Q: What surface of the target does this binder cover?

A: The target is a winged helix DNA-binding protein from Actinomycetes. The binder, a 93-residue minibinder, covers a mostly helical surface with adjoining loops, where hydrophobic side chains lie among positively charged ones.

Q: Here is the target sequence: MADRPTIGVLLFIAYRAIENEAFAALAAAGHTDITRAQGKLLQRVAEDGSRITELAESAQVTKQTAGYLVDQLVRAGYLERAPDPTDARARLVRLTDKAERLRPVADRAVAEVEARWAAHLGERRMAQLQDILVRLREITDPYLGADDY

And here is the starting binder: MSLFDIPEAFEVDTPEQRQAAYDALRSLVEEAKSYGLTDDYSQKTIEKGEKLLEKLKAVPDDNDDENLLFAIGEQLAEVFSEFLYVILTAKYR

A model of the two together, with the target as the first chain:
């Protein structure tokens, strides 16, 4: 008999299913010029902008590869470069209005997946799943409580 | 390589890195094919993997086109993630 999948495998499968639907929805809305890597990089860009070195680290790529992805996103109109107000020698990348318009499309797709999961599991079990994940976040999210900013 | 080690793009600047990526991708293709999968997603994933194997093998050792290597690295990360999903869903069916 095959071994039972670990929690990590189960979470990966579930998350990947959500991600697949979000990218399908972006494509259906006309955003066919964005790759999965580019879309995931956009999600890593901070509200006030990010340095390319920070993006490279979070995406587990070299600075050159992150620069390539940023260049593609700038060319497509999803990112713009700006000076870092805290360090005149540094440059930031920031989301454009075009990139910000991706969010409601993706959010709707995720909400539709969650509704489908609730129909499959039942509303009570879906709510329990969400509560369990929120409680796990207490030990899995290094930034929990970072609203102290 | 663990489940969580897939970067957003692979580094494939050297022939050694490309050979390592080739060998790993070939192993994923062979494992996915071993399950006899008939669904559209799995078949498209295998097709993507096979085409990417050909692309990797076609890169000359003295390649100086950096954008080609960056694009291949991005394609590898996408395809590895697709294969991991295909293989894990097949293995635990």
């Amino acid at each position: 008999m095959a071994d039972r999948p670990t929690i990590g495998v189960l979470l990966f499968i579930a998350y990947r299913a959500i991600e697949n639907e979000a990218f399908a929805a972006l494509a259906a809305a006309g955003h066919t010029d964005i790759t999965r890597a580019q879309g995931k990089l956009l999600q890593r860009v901070a509200e006030d902008g990010s340095r390319i070195t920070e993006l490279a680290e979070s995406a587990q790529v070299t600075k050159q590869t992150a620069g390539y992805l940023v260049d593609q996103l700038v060319r497509a109109g999803y990112l713009e470069r700006a000076p870092d107000p805290t360090d005149a020698r540094a440059r930031l990348v920031r989301l454009t209005d075009k990139a910000e318009r991706l969010r409601p499309v993706a959010d709707r797709a995720v909400a539709e997946v969650e509704a489908r999961w609730a129909a499959h599991l039942g509303e009570r079990r879906m709510a329990q799943l969400q509560d369990i994940l929120v409680r796990l976040r207490e030990i899995t999210d290094p930034y929990l409580g970072a609203d102290d900013y | 390589m663990s489940l969580f080690d897939i970067p957003e793009a692979f580094e494939v600047d050297t022939p050694e890195q490309r050979q390592a990526a080739y060998d790993a991708l070939r192993s994923l293709v062979e494992e996915a094919k071993s399950y006899g999968l008939t669904d559209d997603y799995s078949q498209k994933t295998i097709e993507k993997g096979e085409k990417l194997l050909e692309k990797l093998k076609a890169v000359p050792d003295d390649n100086d086109d950096e954008n080609l290597l960056f694009a291949i690295g991005e394609q590898l990360a996408e395809v590895f993630s697709e294969f991991l999903y295909v293989i894990l869903t097949a293995k635990y069916r």

How do they meet?

A: The structures and outcomes here all reflect how a predictive model sees the interface, and none comes from an experiment. The binder's third helix makes most of the contacts, running from the target's Tyr68 past Arg36 and Arg16 to Phe12 and Pro5. A loop near the binder's N-terminus adds Leu3 and Glu8. Each mutant is compared with the working design, the best so far, which is initially this starting binder.

Q: What does E8M+S81H do?

A: Predicted affinity stays about level. In the binder's loop, Met8 trades a salt bridge to target Lys40 for nonpolar contact with Ala37, Lys40, Leu41, Ala59 and Val61. On the third helix, His81 touches target Phe12 but loses serine's hydrogen bond to Arg16. Neither substitution is kept.

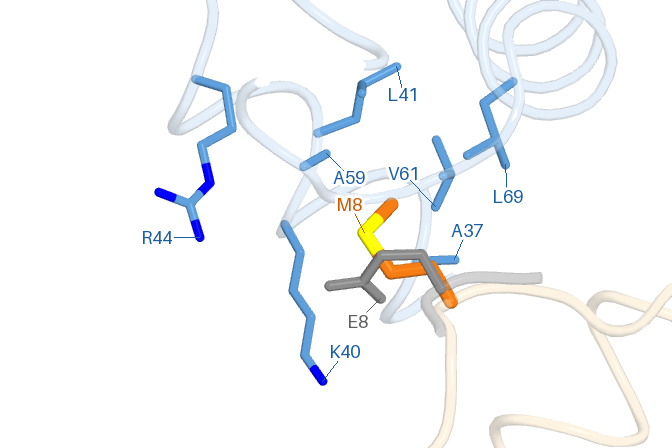
E8M beside target Ala37, Lys40, Leu41 and Val61, with the old side chain gray, the new one orange and target residues blue. Dashes in these pictures mark polar contacts in a single prediction; some don't hold up in repeat predictions, and the text doesn't count them.

Q: And F70S+A71L, early in the third helix?

A: The model sees little difference, so the working design stands. Binder Phe70 lies against target Gln64 and Tyr68; serine hydrogen-bonds to the former and still touches the latter. Leu71 covers Tyr68 where alanine only grazes it, possibly compensating for the missing ring.

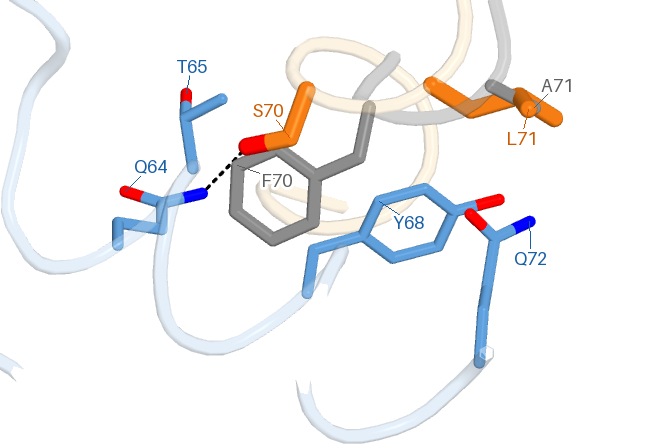
F70S+A71L with target Gln64, Thr65 and Tyr68.

Q: How does E82S+L84P fare?

A: It ties in silico and is set aside. Binder Ser82 hydrogen-bonds to target Arg16, which Glu82 hardly contacts, and Pro84 retains leucine's contact with target Phe12. Proline usually strains a helix, so a cost and a benefit could be cancelling.

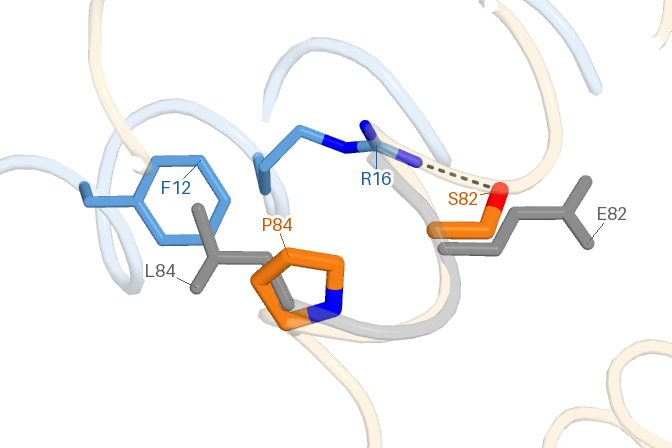
E82S+L84P near target Phe12 and Arg16.

Q: What about E82K alone?

A: This mutant is less likely to bind, by the model. Glu82 sits at the fringe of target Arg16, and the lysine mutant cannot be placed reliably. Repulsion between positive charges is plausible, but there are no dependable contacts to support it. Glutamate stays.

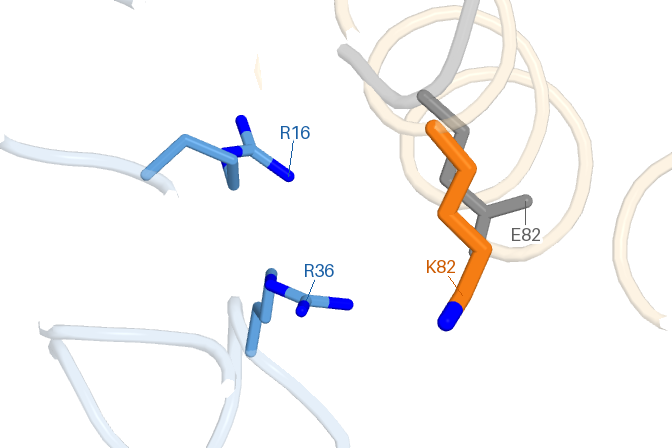
E82K with target Arg16 and Arg36.

Q: What happens with E74L, also on the third helix?

A: It brings a large predicted gain and becomes the working design. Glu74 hydrogen-bonds to target Thr35 and touches Ala37, whereas leucine rests against target Tyr68. The binder shifts, its Glu8 gaining hydrogen bonds to target Thr62 and Thr65 as its Leu3 leaves Phe12. A hydrophobic side chain probably suits this spot better than a carboxylate, which is costly to remove from water.

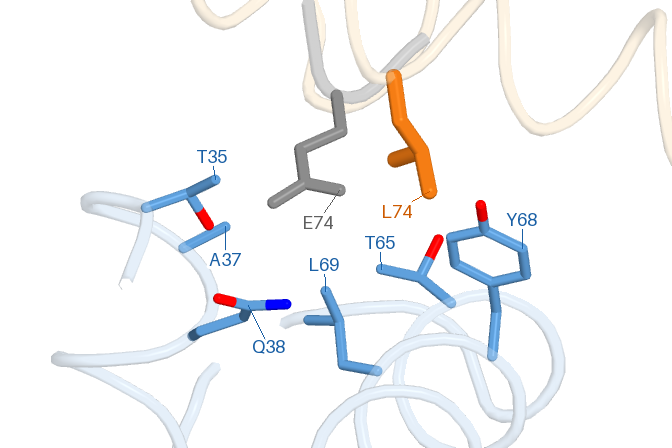
E74L among target Thr35, Ala37, Thr65, Tyr68 and Leu69.

Q: And F70I on that background?

A: Predicted affinity rises, and Ile70 is carried forward. Both side chains contact target Gln64, Thr65 and Tyr68, so those partners alone do not explain it. The smaller, branched isoleucine may let the helix settle differently: binder Asn67 now meets Tyr68, Leu3 returns to target Phe12, and Glu8 exchanges its bonds to target Thr62 for the Lys40 salt bridge.

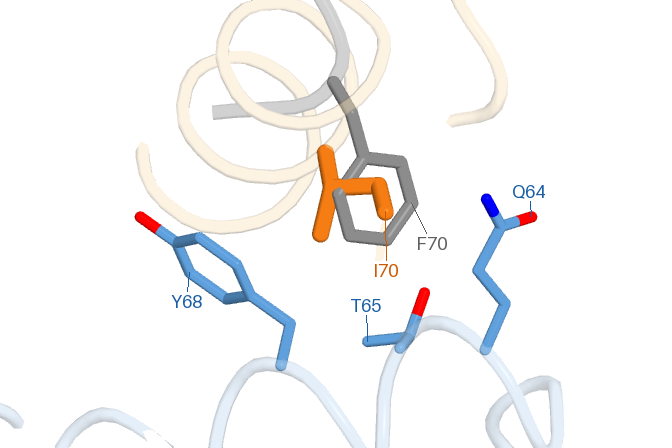
F70I beside target Gln64, Thr65 and Tyr68.

Q: What comes of E8D+Y92I?

A: A predicted loss, so both are dropped. Asp8 preserves the salt bridge to target Lys40. At the end of the third helix, Tyr92 lies against target Pro5 and Val9, while isoleucine only brushes Pro5 and Ile13. Binder Tyr85 also loses target Phe12. Removing the ring at 92 seems the likelier cause, though the pair does not isolate it.

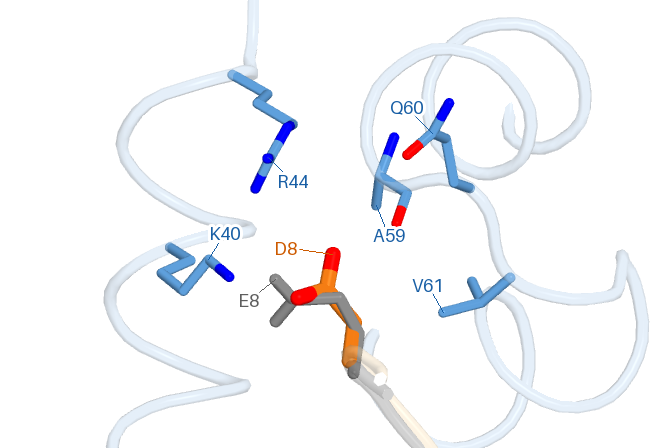
E8D near target Lys40, Arg44 and Val61.

Q: How about E82D+T89S?

A: It outperforms the working design in silico and replaces it. Asp82 forms a salt bridge with target Arg16, which the longer glutamate scarcely engages. Ser89 gives up most of threonine's contact with target Ile13, and Tyr41, on the binder's second helix, gains a hydrogen bond to target Asn20. The salt bridge is an appealing explanation, but the credit belongs to the pair.

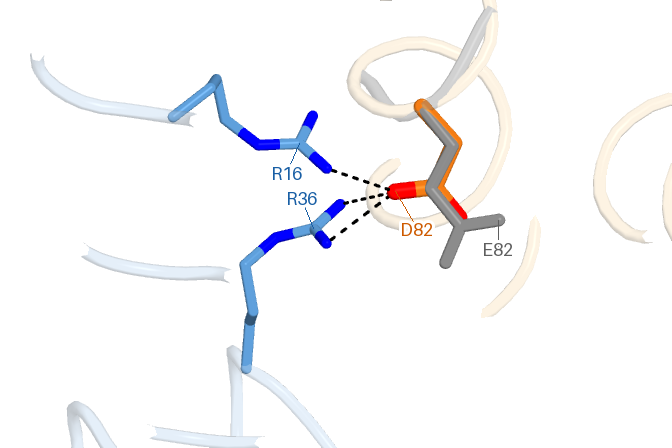
E82D with target Arg16 and Arg36.

Q: What does the model make of L3Y+S81E?

A: It is about as likely to bind, and is not adopted. Tyr3 finds no lasting partner in place of leucine's contact with target Phe12. Glu81 replaces serine's side-chain hydrogen bond with salt bridges to target Arg16 and Arg36 and touches Phe12. However, it also approaches the target's negative Glu19, and binder Tyr41 loses its bond to Asn20, which may offset those attractions.

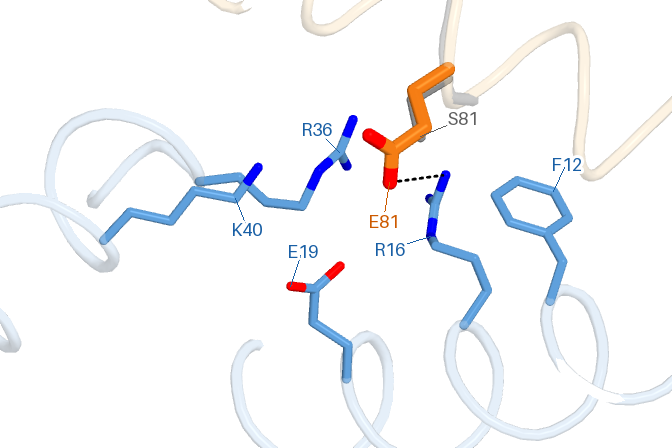
S81E among target Phe12, Arg16, Glu19 and Arg36.

Q: And L3D+E78D?

A: Predicted binding hardly moves, and neither is retained. Asp3 lets go of target Phe12, as does binder Tyr85, while binder Phe4 moves onto target Gly8, Val9 and Phe12, perhaps filling in. Asp78 stays against target Arg36, swapping a hydrogen bond to its backbone for a salt bridge.

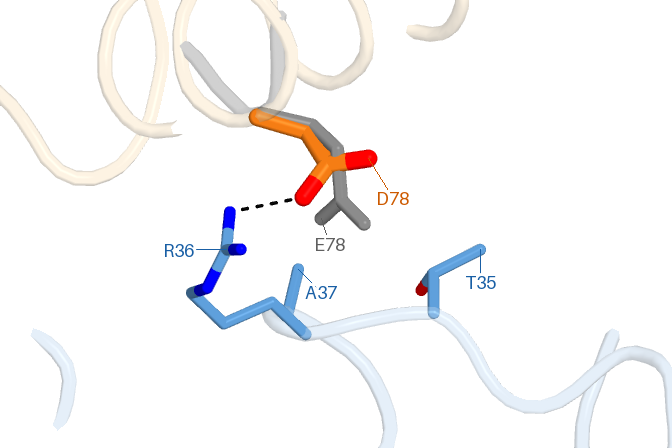
E78D beside target Thr35, Arg36 and Ala37.

Q: What does E78D do by itself?

A: It draws level in silico. The same exchange occurs at target Arg36, suggesting that either acid serves about equally well. The working design keeps Glu78.

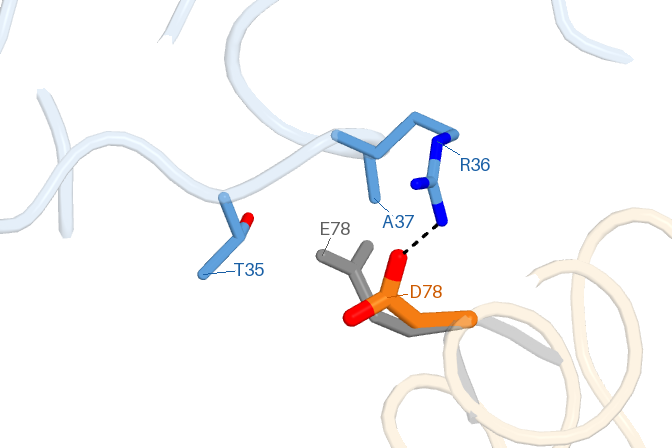
E78D with target Thr35, Arg36 and Ala37.

Q: What about L3V in the loop?

A: There is no clear predicted gain or loss, so leucine remains. The shorter valine has no stable hold on the target, which suggests that Leu3's contact with target Phe12 contributes little.

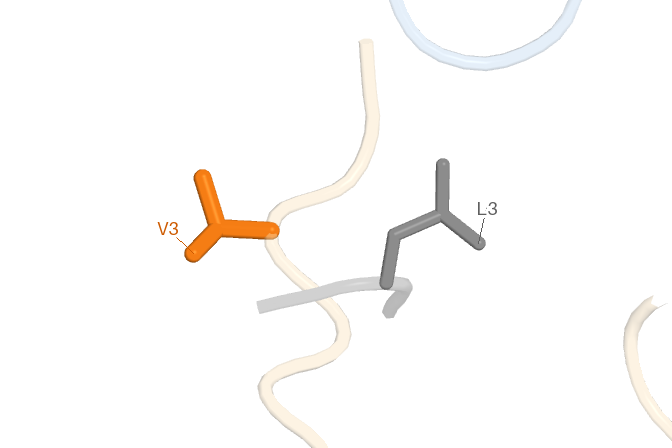
L3V, with the old binder laid onto the new pose and no target residue near enough to draw.

Q: And A9K, further along that loop?

A: Predicted affinity is essentially unchanged, and alanine stays. Ala9 skims target Val61 and Thr65, while lysine leans on Thr65. Binder Glu66 also gains a hydrogen bond to target Gln64, and Glu78 reaches target Thr35. Extra contacts do not necessarily improve a design.

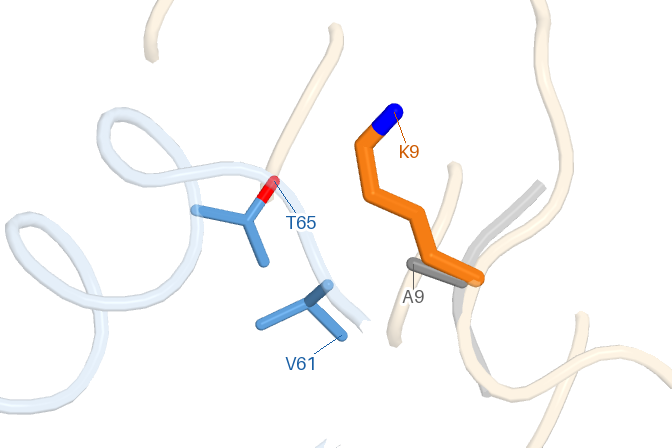
A9K near target Val61 and Thr65.

Q: How does I70L+Y92N compare?

A: It underperforms in silico and is discarded. Leu70 keeps isoleucine's partners, target Gln64, Thr65 and Tyr68. Tyr92 spans target Asp3, Arg4, Pro5 and Val9, but asparagine reaches only Pro5, and binder Tyr41 loses its bond to target Asn20. This again points toward a broad ring at 92, although a cost from Leu70 cannot be excluded.

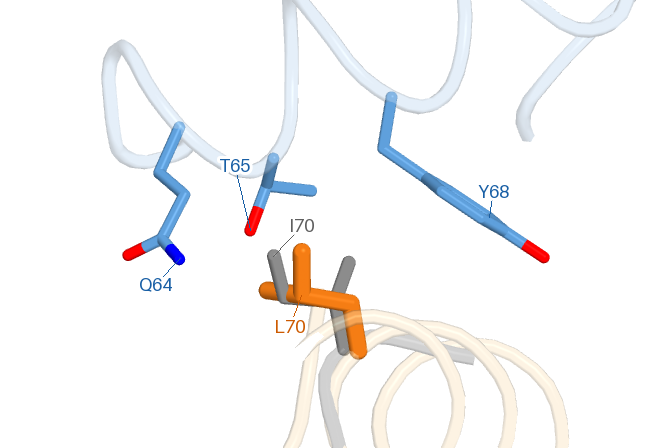
I70L beside target Gln64, Thr65 and Tyr68.

Q: What is the effect of D82P?

A: Predicted affinity falls sharply, so Asp82 stays. Proline touches target Arg16 but cannot form the salt bridge, and binder Ser81 loses its backbone hydrogen bond to that arginine. Since uncharged serine is tolerated at 82 in an earlier pair, the size of the loss may reflect helix distortion as well as the missing charge.

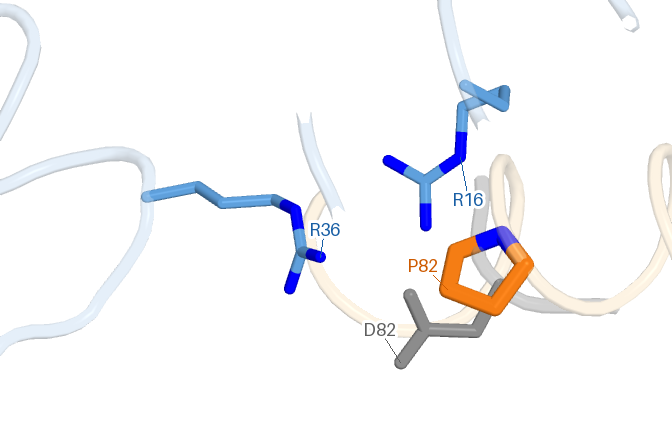
D82P with target Arg16 and Arg36.

Q: And E8L+Y85W?

A: By the model, it is less likely to bind, and it is not kept. Leu8 replaces the salt bridge with nonpolar contact to target Ala37, Lys40 and Val61. Tyr85 covers target Phe12, Ile13 and Arg16; tryptophan leaves Phe12, extends to Ala17 and Asn20, and hydrogen-bonds to the Ile13 backbone. Methionine at 8 is tolerated in another pair, so the bulky tryptophan is the stronger suspect, though unproven.

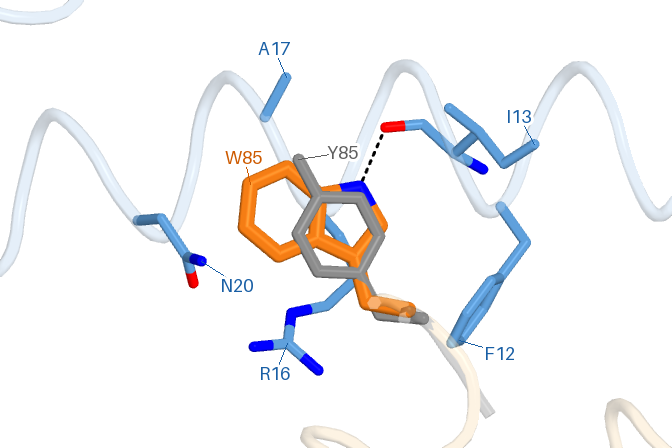
Y85W among target Phe12, Ile13, Arg16, Ala17 and Asn20.

Q: Where does E78K+L88K land?

A: The result is a predicted loss, leaving the working design as it is. Lys78 loses glutamate's hydrogen bonds with target Arg36 and puts positive charge near both Arg36 and Arg16. Lys88 keeps leucine's contact with target Val9 but not Phe12. Repulsion, poorer hydrophobic cover or both could be responsible.

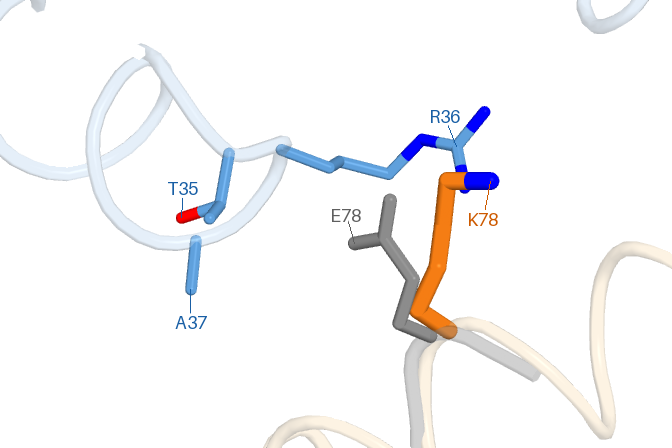
E78K beside target Thr35, Arg36 and Ala37.

Q: What about S81I?

A: Predicted affinity falls, and serine is retained. Isoleucine lies against target Phe12 and Arg16 but loses Ser81's side-chain and backbone hydrogen bonds to the arginine. Histidine also lacks such bonding without an evident penalty in its pair, so isoleucine's branched, wholly nonpolar shape may be part of the trouble.

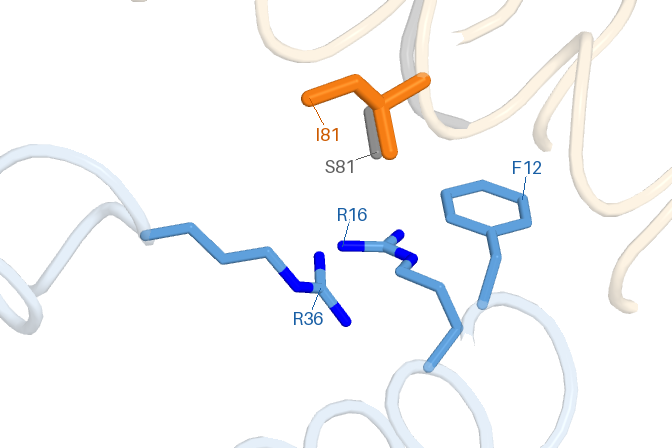
S81I near target Phe12, Arg16 and Arg36.

Q: Which design comes out best overall?

A: The one carrying F70I+E74L+E82D+T89S, which far outperforms the start in silico and has a confidently predicted interface. Its sequence is: MSLFDIPEAFEVDTPEQRQAAYDALRSLVEEAKSYGLTDDYSQKTIEKGEKLLEKLKAVPDDNDDENLLIAIGLQLAEVFSDFLYVILSAKYR

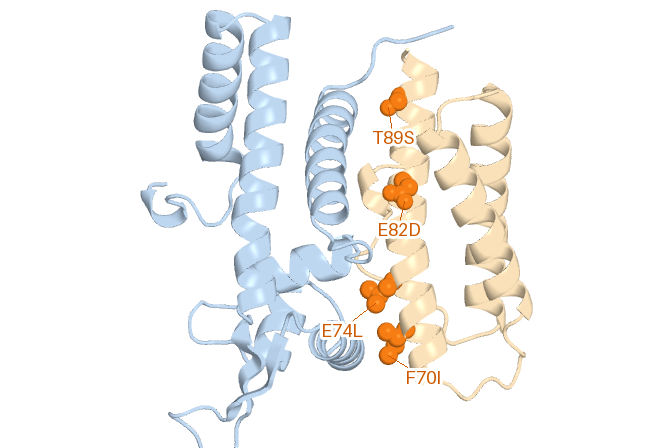
The whole final complex, with the target pale blue, the binder pale orange and side chains that differ from the start as orange spheres.

Q: So what does this target want from a binder?

A: The predictions favor a helix with hydrophobic contacts at both ends and an acidic, polar middle. At one end, they favor aliphatic side chains around target Thr65 and Tyr68. Binder Leu74 and Ile70 have the clearest support, each giving a predicted gain alone.

In the middle, they favor acids facing the target's arginines: Asp82 for Arg16, and glutamate or aspartate at 78 for Arg36, with a polar residue such as serine at 81. At the other end, the best design covers the target's Val9, Phe12 and Ile13 patch with Leu84, Tyr85 and Leu88, and lays Tyr92 over target Pro5, though the evidence there comes from paired substitutions. Binder loop positions 3 and 9 appear more forgiving.

The predictions disfavor glutamate at binder position 74, lysine or proline at 82, and isoleucine at 81. Less certainly, they argue against lysine at 78 or 88, tryptophan at 85, and a smaller side chain in place of Tyr92.